# Editing a minibinder against TrbM

The target was the type IV conjugative transfer system protein TrbM, from Arcobacteraceae.

Target sequence: MTKIIVGAISASFLTLNLIAAENDFKAELLTGDTKLACEAILCLSSSTRPSECNPSLNHYFSLKAKKWKNTVKLRRNFLKLCPDGGDEIEDLVYKDYRDNFLPNAADPRECTAEYLNKQLENKEEFSYLENKFSLSYRVNPNMPAPCITLFKHPYTAISKPNYICTGEFYTSLEWKLNAKLIRISYKDYTYLPNYEKYEIYIPDGEGGYTNYYKKVPFSKTCWMD

Starting binder: MKLQEIFLEIIQSYFERVSKNKKPSLTKEEKEKLKKIEKETKNPGLKILIKRFQELVEEIKKK

Predicted structure:
């Protein structure tokens, strides 16, 4: 049905069995959220997004809830505001794209190597280096599911970063040092250059003892484009 | 290929050209395809999306 022809004669209009008076989509104003929803669909359909896309995409990606499944619902409902036929679209491939693919795909800015390198994973475990339970850290090696969906975009190629680190966890001490500590004998320790040397004194009530380590630097730049 | 899919390929091709720092027009072939899609589609929403895309192209060209 045609929305919005201003200046129409209201009384005549009320007596009709819905005319094609103008099935004129030009009389329908795309205002507010409906305009942004239509532009979001268009702009989400390319990996290259001109600055004219910023209003619609910034709004779209600002739609967030605590749980991802609820974020997906918010975004799906938003894209459905575009008067493209709603749930009556007969093209099932397009409907799946609009209703399922797009809302489940991440913001590309959250799937870059730079962004992913800032996503840490931690666990609590006993640290023999620190002789206590403490947090261990790694750059998260798991590609987020919304990013996996994004990289499967059916109509455009989006570059996927690769994880190049070992994926091992480092103790809090190793994380602060930016180096893995490998325990070695004192003899082997004396052959190391000074910048590879690290020692830990362990008090034990009987004068203590020292453990000797080789520092092996590791990179926190694990995701690469 | 369905009409919506052809439209999405045109969008992708156009924005790829934009990314090369050009203020591109739609090609003659793209304009003809859009006109054909508008004429053939039974989906009024697709007509709205095509119109909005053409407006967006003109906004890009004017900057």
């Amino acid at each position: 049905m045609t929305k919005i022809i201003v200046g129409a004669i209201s009384a005549s209009f009320l007596t009709l069995n819905l005319i094609a008076a103008e099935n004129d989509f030009k009389a329908e104003l795309l205002t507010g959220d409906t305009k942004l929803a239509c532009e979001a669909i268009l702009c989400l359909s390319s990996s290259t997004r001109p600055s004219e896309c910023n209003p619609s995409l910034n709004h779209y990606f600002s739609l967030k809830a605590k749980k991802w499944k609820n974020t997906v619902k918010l975004r799906r409902n938003f894209l459905k505001l575009c008067p493209d036929g709603g749930d009556e679209i007969e093209d099932l491939v397009y409907k799946d794209y609009r209703d399922n693919f797009l809302p489940n795909a991440a913001d590309p800015r959250e799937c870059t190597a730079e962004y992913l390198n800032k996503q840490l994973e931690n666990k609590e475990e006993f640290s023999y280096l620190e002789n206590k339970f403490s947090l261990s850290y790694r750059v998260n090696p798991n590609m987020p599911a919304p990013c996996i969906t994004l990289f499967k975009h059916p109509y455009t190629a989006i570059s996927k970063p690769n994880y190049i680190c070992t994926g091992e966890f480092y103790t809090s001490l190793e994380w602060k040092l930016n180096a893995k500590l490998i325990r070695i004998s004192y003899k082997d320790y004396t052959y190391l250059p000074n910048y590879e040397k690290y020692e830990i004194y362990i008090p034990d009530g009987e004068g203590g003892y020292t453990n000797y380590y080789k520092k092996v630097p590791f990179s926190k730049t694990c995701w690469m484009d | 290929m369905k009409l919506q899919e052809i439209f999405l390929e045109i969008i992708q091709s156009y924005f790829e050209r934009v990314s090369k720092n050009k203020k591109p027009s739609l090609t003659k072939e793209e304009k003809e395809k859009l006109k054909k899609i508008e004429k053939e589609t039974k989906n009024p929403g697709l007509k709205i999306l095509i119109k909005r895309f053409q407006e967006l192209v003109e906004e890009i060209k004017k900057k």

Every structure and binding outcome described here came from computation rather than experiment.

## Round 1: L8F, Q12W and F15V

The predicted affinity conferred by L8F, Q12W and F15V trailed that of the starting binder, which remained the working design. All three sites lay on the binder's first helix: L8 had rested on target Y155, Q12 had grazed the surface nearby, and F15 had packed against target C43, S46, P50 and C53. Valine probably could not cover that patch, but the variant had no reliable pose to show which edit mattered.

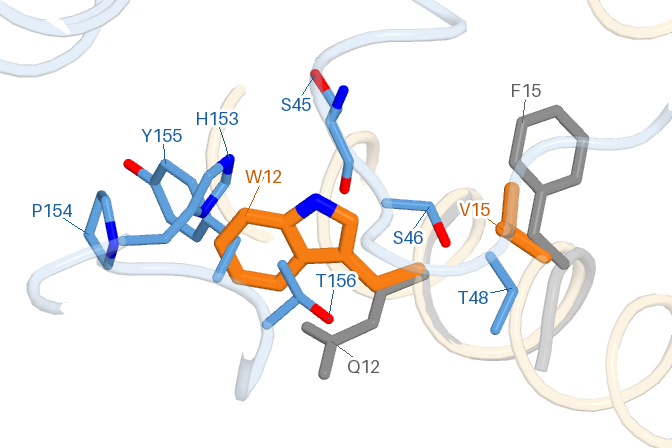
Q12W and F15V, laid onto the earlier pose near target S45, S46 and Y155, with old side chains gray, new ones orange and target residues blue. These views use one predicted model apiece and draw its polar contacts as dashes; a bond that most other predictions lack is treated as absent in the text.

## Round 2: Q12R, L49Y and L56K

In the Q12R, L49Y and L56K mutant, predicted binding was diminished, and the edits were dropped. L49, on the binder's third helix, had occupied a hydrophobic patch formed by target C38, L42, C82 and Y94. Tyrosine brought bulk and a hydroxyl to that site, while the other edits put positive charges at lightly engaged positions. The variant could not be placed with confidence, leaving the cause open.

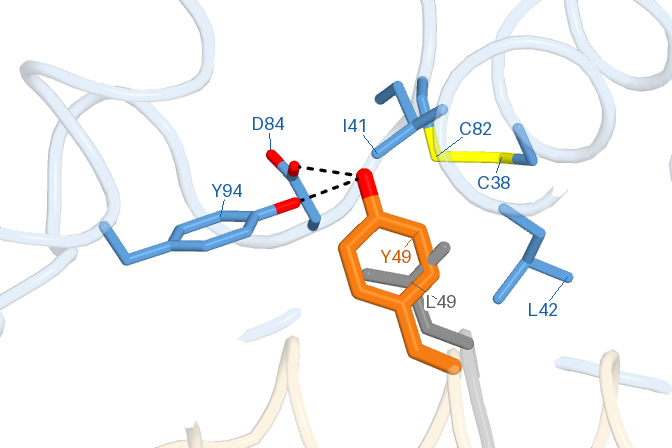
L49Y beside target C38, L42, C82 and Y94.

## Round 3: N43G

The binder carrying N43G far outperformed the working design in predicted binding and replaced it. In the loop before the third helix, asparagine had only brushed target D84 and I89; glycine lay lightly against target E88, E90 and D91. Binder P44 gained packing on target G85, while binder L49 lost target C82. These modest changes hardly explained so large a gain. Glycine, with no side chain and greater backbone freedom, may have let the loop settle closer to the target.

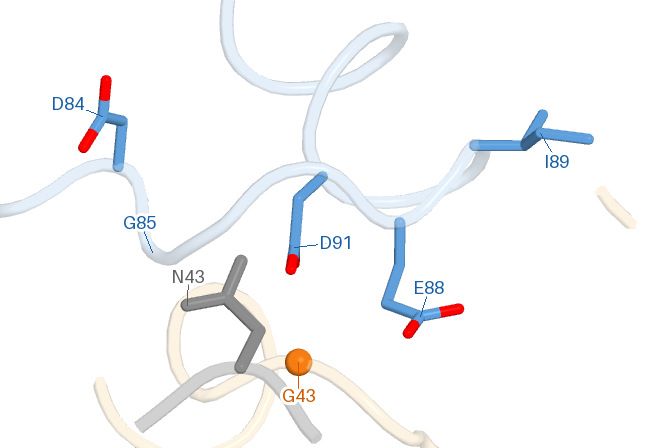
N43G near target D84, E88 and D91.

## Round 4: Q12E, L49Y and E55F

What Q12E, L49Y and E55F did was reduce predicted binding, so none was kept. Binder E12 retained glutamine's hydrogen bond to target S47 and also reached target S46 and Y155. Position 55 made no lasting contact with either side chain. Binder Y49 still met target I41 and Y94 but exchanged L42 for C82, possibly because a rigid ring fitted the patch less well than leucine. The extra hydrogen bonding did not rescue the combination.

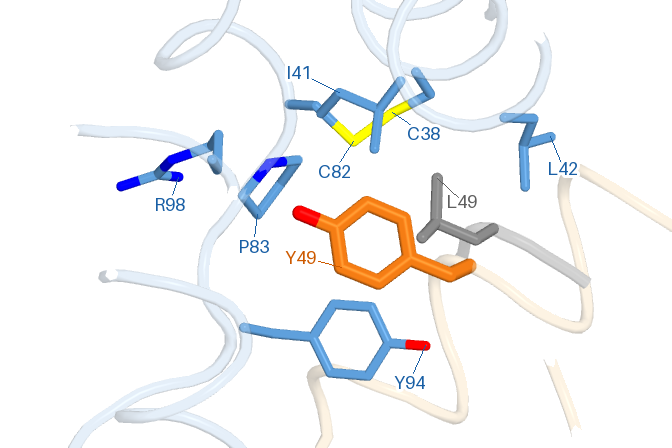
L49Y among target I41, L42, C82 and Y94.

## Round 5: I11S

The predicted interaction between the target and the I11S variant suffered, and isoleucine stayed. On the binder's first helix, I11 had lightly touched target L42 and S46, whereas serine made no steady contact. This lone edit suggested that even a marginal hydrophobic contact was useful, perhaps by shielding target L42 from water. Serine's weaker preference for helices may also have counted.

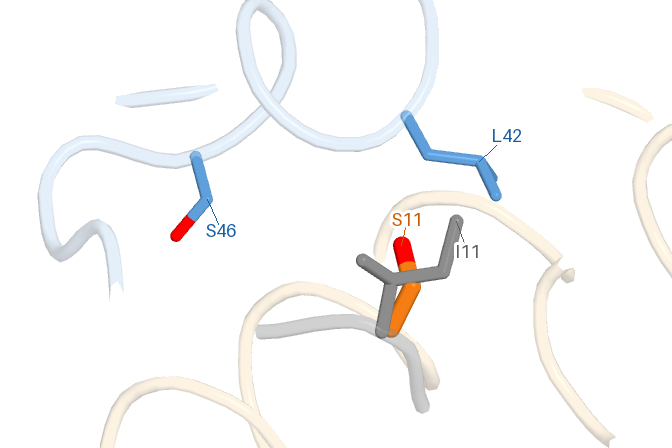
I11S beside target L42 and S46.

## Round 6: Q12Y, F15Y and I48Y

Carrying Q12Y, F15Y and I48Y, the binder formed a far weaker predicted interaction than the working design, which was retained. Binder Q12 had hydrogen-bonded to target S47, F15 had covered the patch around target P50, and I48 had leaned on target P83. No dependable pose emerged for the variant. Crowding or a buried, unpaired hydroxyl was plausible, but no single tyrosine could be blamed.

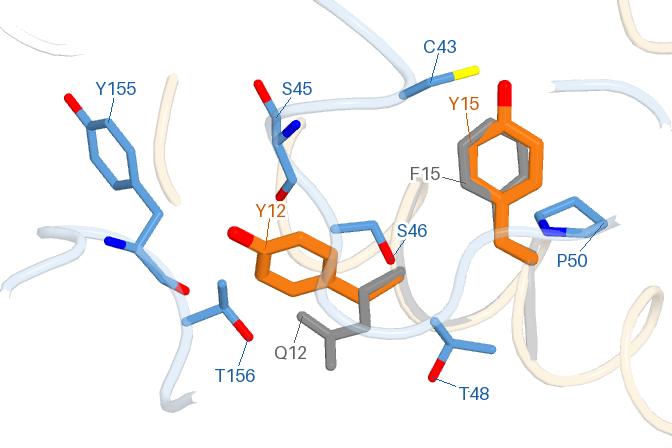
F15Y and Q12Y, laid onto the earlier pose near target C43, S46, P50 and Y155.

## Round 7: R52F and K61E

The predicted affinity conferred by R52F and K61E exceeded that of the working design, and both were carried forward. On the binder's third helix, R52 had packed on target C38; phenylalanine extended this contact to T34 and K35 along the same target helix. The ring offered a broad nonpolar face and removed a positive charge near that lysine. Position 61 had no steady contact before or after, making R52F the likelier contributor, although it was not tested alone.

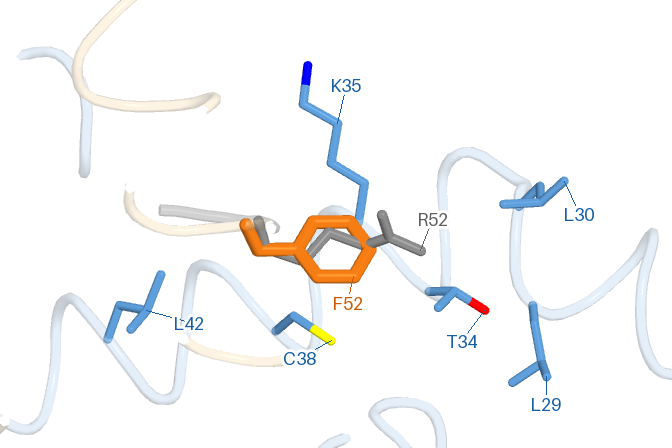
R52F against target T34, K35 and C38.

## Round 8: V18L, F52N and E59I

In the V18L, F52N and E59I mutant, predicted binding was greatly diminished, and the edits were discarded. Binder V18 had touched target P50. F52N removed the ring from target T34, K35 and C38, while E59I removed a salt bridge to target K35, along with a possible repulsion from target E39. Losing both partners of K35 may have been costly, though the pose was too uncertain to tell.

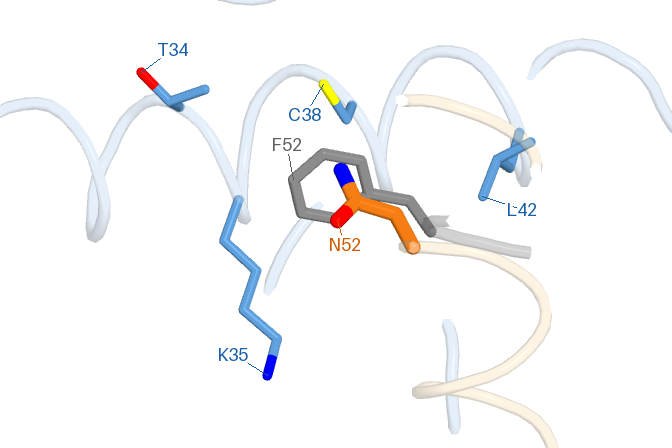
F52N near target T34, K35 and C38.

## Round 9: L3K, Q12F and G45K

The binder carrying L3K, Q12F and G45K fell far short of the working design in predicted binding and was set aside. Binder K3 and K45 formed salt bridges with target E88 and D84, respectively, and F12 traded glutamine's hydrogen bonds for packing on target S45, Y97, H153 and Y155. However, the pose shifted. Position 45 lost its backbone hydrogen bond to target D91, binder F7 left target L42, and binder F15 left target C43 and P50. The new charge pairs apparently could not repay those losses.

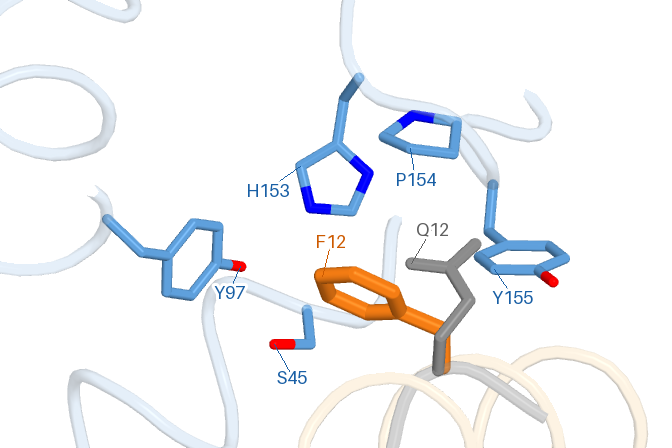
Q12F near target S45, Y97, H153 and Y155, with the old binder laid onto the new pose.

## Round 10: Q4I, I37L and F52Y

What Q4I, I37L and F52Y did was boost predicted binding, and this variant became the working design. Binder Q4 had hydrogen-bonded to the backbone of target Y94; isoleucine instead packed on V93 and Y94, a nonpolar surface suited to it. Further along the first helix, binder E5 gained target Y155, L8 gained target Y97, and Q12 switched hydrogen-bond partners. Binder Y52 kept target K35 and C38 but lost T34, while position 37, on the second helix, remained out of contact. Better seating of the first helix was a reasonable, unproven explanation.

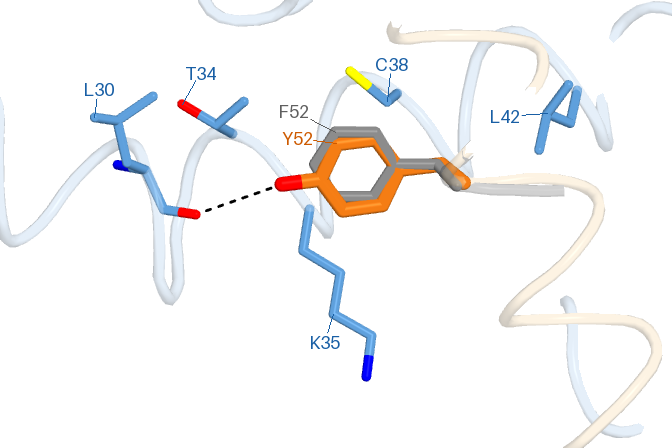
F52Y beside target T34, K35 and C38.

## Round 11: E5Q, L46F and L49A

The predicted interaction between the target and the E5Q, L46F and L49A variant suffered badly, so the working design stood. Binder L49 had reached target C38, I41, L42, C82 and Y94; alanine touched only Y94, probably leaving a cavity. Binder F46 lost leucine's packing on target E90, and Q5 merely skimmed target Y155. Backbone hydrogen bonds from binder G43 and G45 to target E90 and D91 also disappeared.

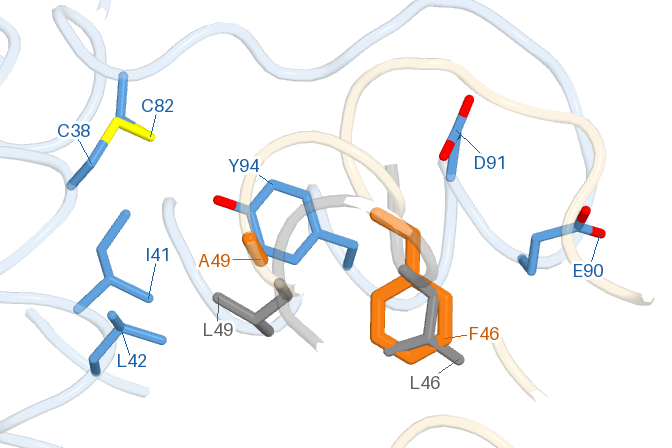
L49A and L46F near target C38, L42, E90 and Y94.

## Round 12: K2V and Q12D

Carrying K2V and Q12D, the binder formed a predicted interaction that roughly matched that of the working design, and the edits were not adopted. Binder V2 lost lysine's contact with target V93. D12 replaced glutamine's hydrogen bonds to target S45, Y155 and T156 with bonds to S47, and packed on Y155. Binder I11 and V18 gained packing as I4 and E5 lost some, so the changes may have cancelled out.

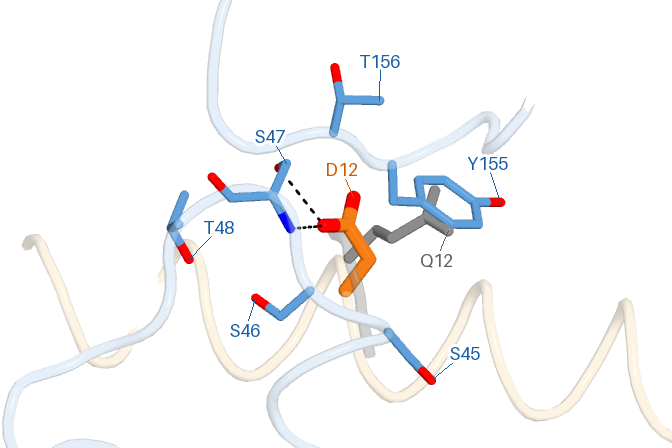
Q12D near target S45, S47, Y155 and T156.

## Round 13: F15M, F53W and I60F

The predicted affinity conferred by F15M, F53W and I60F trailed far behind that of the working design, and none was retained. Binder M15 kept target C43, S46 and P50 but lost C53. On the binder's third helix, W53 still met target L42, F60 added target P50 to its contact with target E52, and L49 lost target C38. Methionine may have filled its site poorly, or the larger rings may have displaced the helix; the contacts alone did not explain the size of the drop.

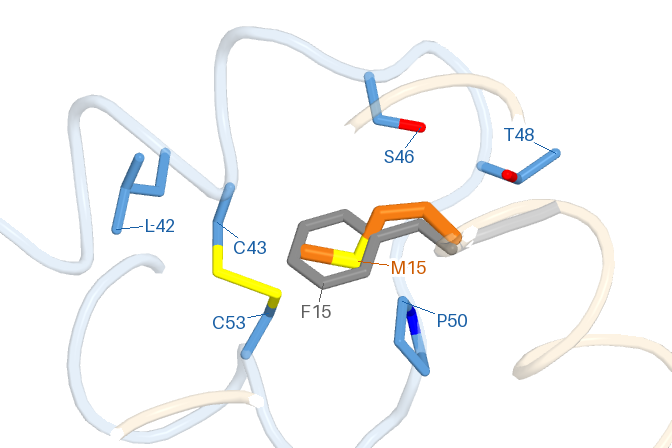
F15M among target C43, S46, P50 and C53.

## Round 14: P44D and Y52E

In the P44D and Y52E mutant, predicted binding was diminished, and the edits were dropped. Binder E52 still touched target C38 and gained a salt bridge to K35, but sat near the like charge of target E39. Binder D44 exchanged proline's packing on target G85 for a backbone hydrogen bond to D91, while binder K42 and G43 lost their bonds to target E90. Both edits placed acids near target acids, which may have outweighed the new attractions.

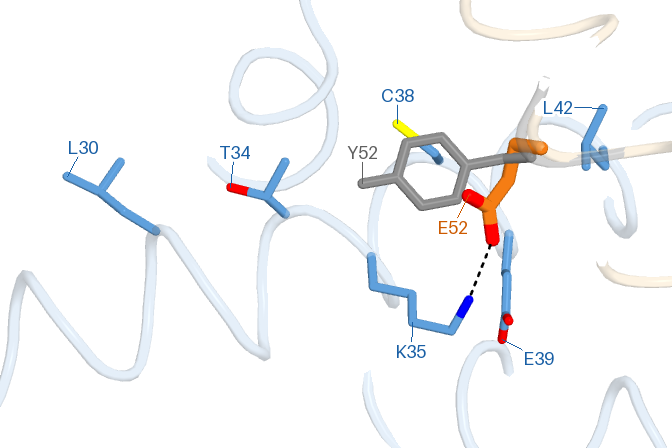
Y52E near target K35, C38 and E39.

## Round 15: F15W and L46K

The binder carrying F15W and L46K underperformed the working design by a wide margin in predicted binding and was not kept. Binder W15 preserved phenylalanine's contacts and added a hydrogen bond to the backbone of target L42. K46 formed salt bridges with target E88, E90 and D91, but gave up leucine's packing on E90 and the backbone bond to D91. Binder K42 also lost its bond to target E90. Exposed salt bridges are often worth little in water, and these may have come at the expense of the loop's fit.

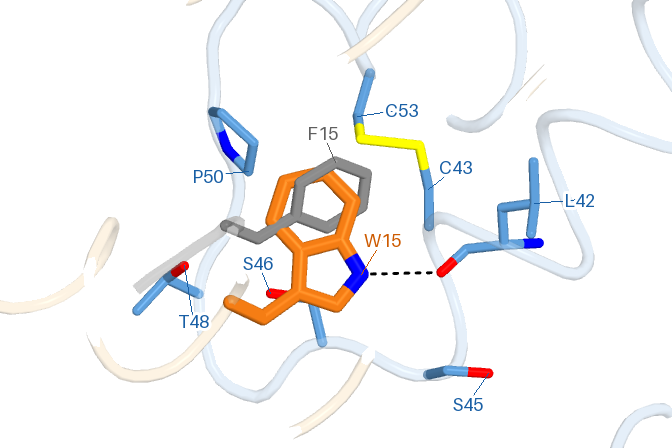
F15W among target L42, C43, S46, P50 and C53.

## The final design

The best design came from round 10 and differed from the start by Q4I, I37L, N43G, R52Y and K61E. Its interface was modelled with confidence, and its predicted binding was far better than the starting binder's.

Final sequence: MKLIEIFLEIIQSYFERVSKNKKPSLTKEEKEKLKKLEKETKGPGLKILIKYFQELVEEIEKK

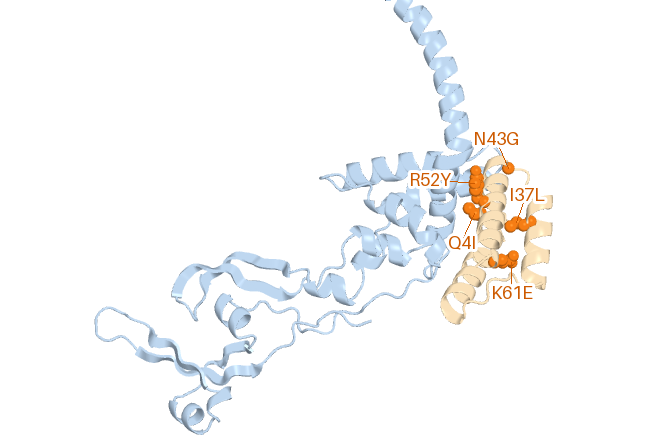
The whole final complex, with the target pale blue, the binder pale orange and side chains that differ from the start as orange spheres.

## What the target asked of a binder

The predictions favored a closely fitted hydrophobic core: binder L49 in the patch around target I41, L42 and Y94, F15 against target C43, P50 and C53, and F7, I11 and F53 near target L42. Every variant that changed binder F15 or L49 fared worse, although each carried other edits too.

Around that core, they favored an aromatic ring at binder position 52, over target K35 and C38, and isoleucine at position 4, on target V93 and Y94. Position 12 appeared to suit a modest polar side chain, glutamine or aspartate. Glycine at position 43 was the clearest single gain, and binder residues 42 to 46 ultimately held target E90 and D91 largely through backbone hydrogen bonds.

The changes to avoid, by these predictions, were shrinking or enlarging core side chains, putting bulky rings at position 12, and adding charges at positions 44 to 46. New salt bridges repeatedly failed to make up for lost packing and backbone bonds.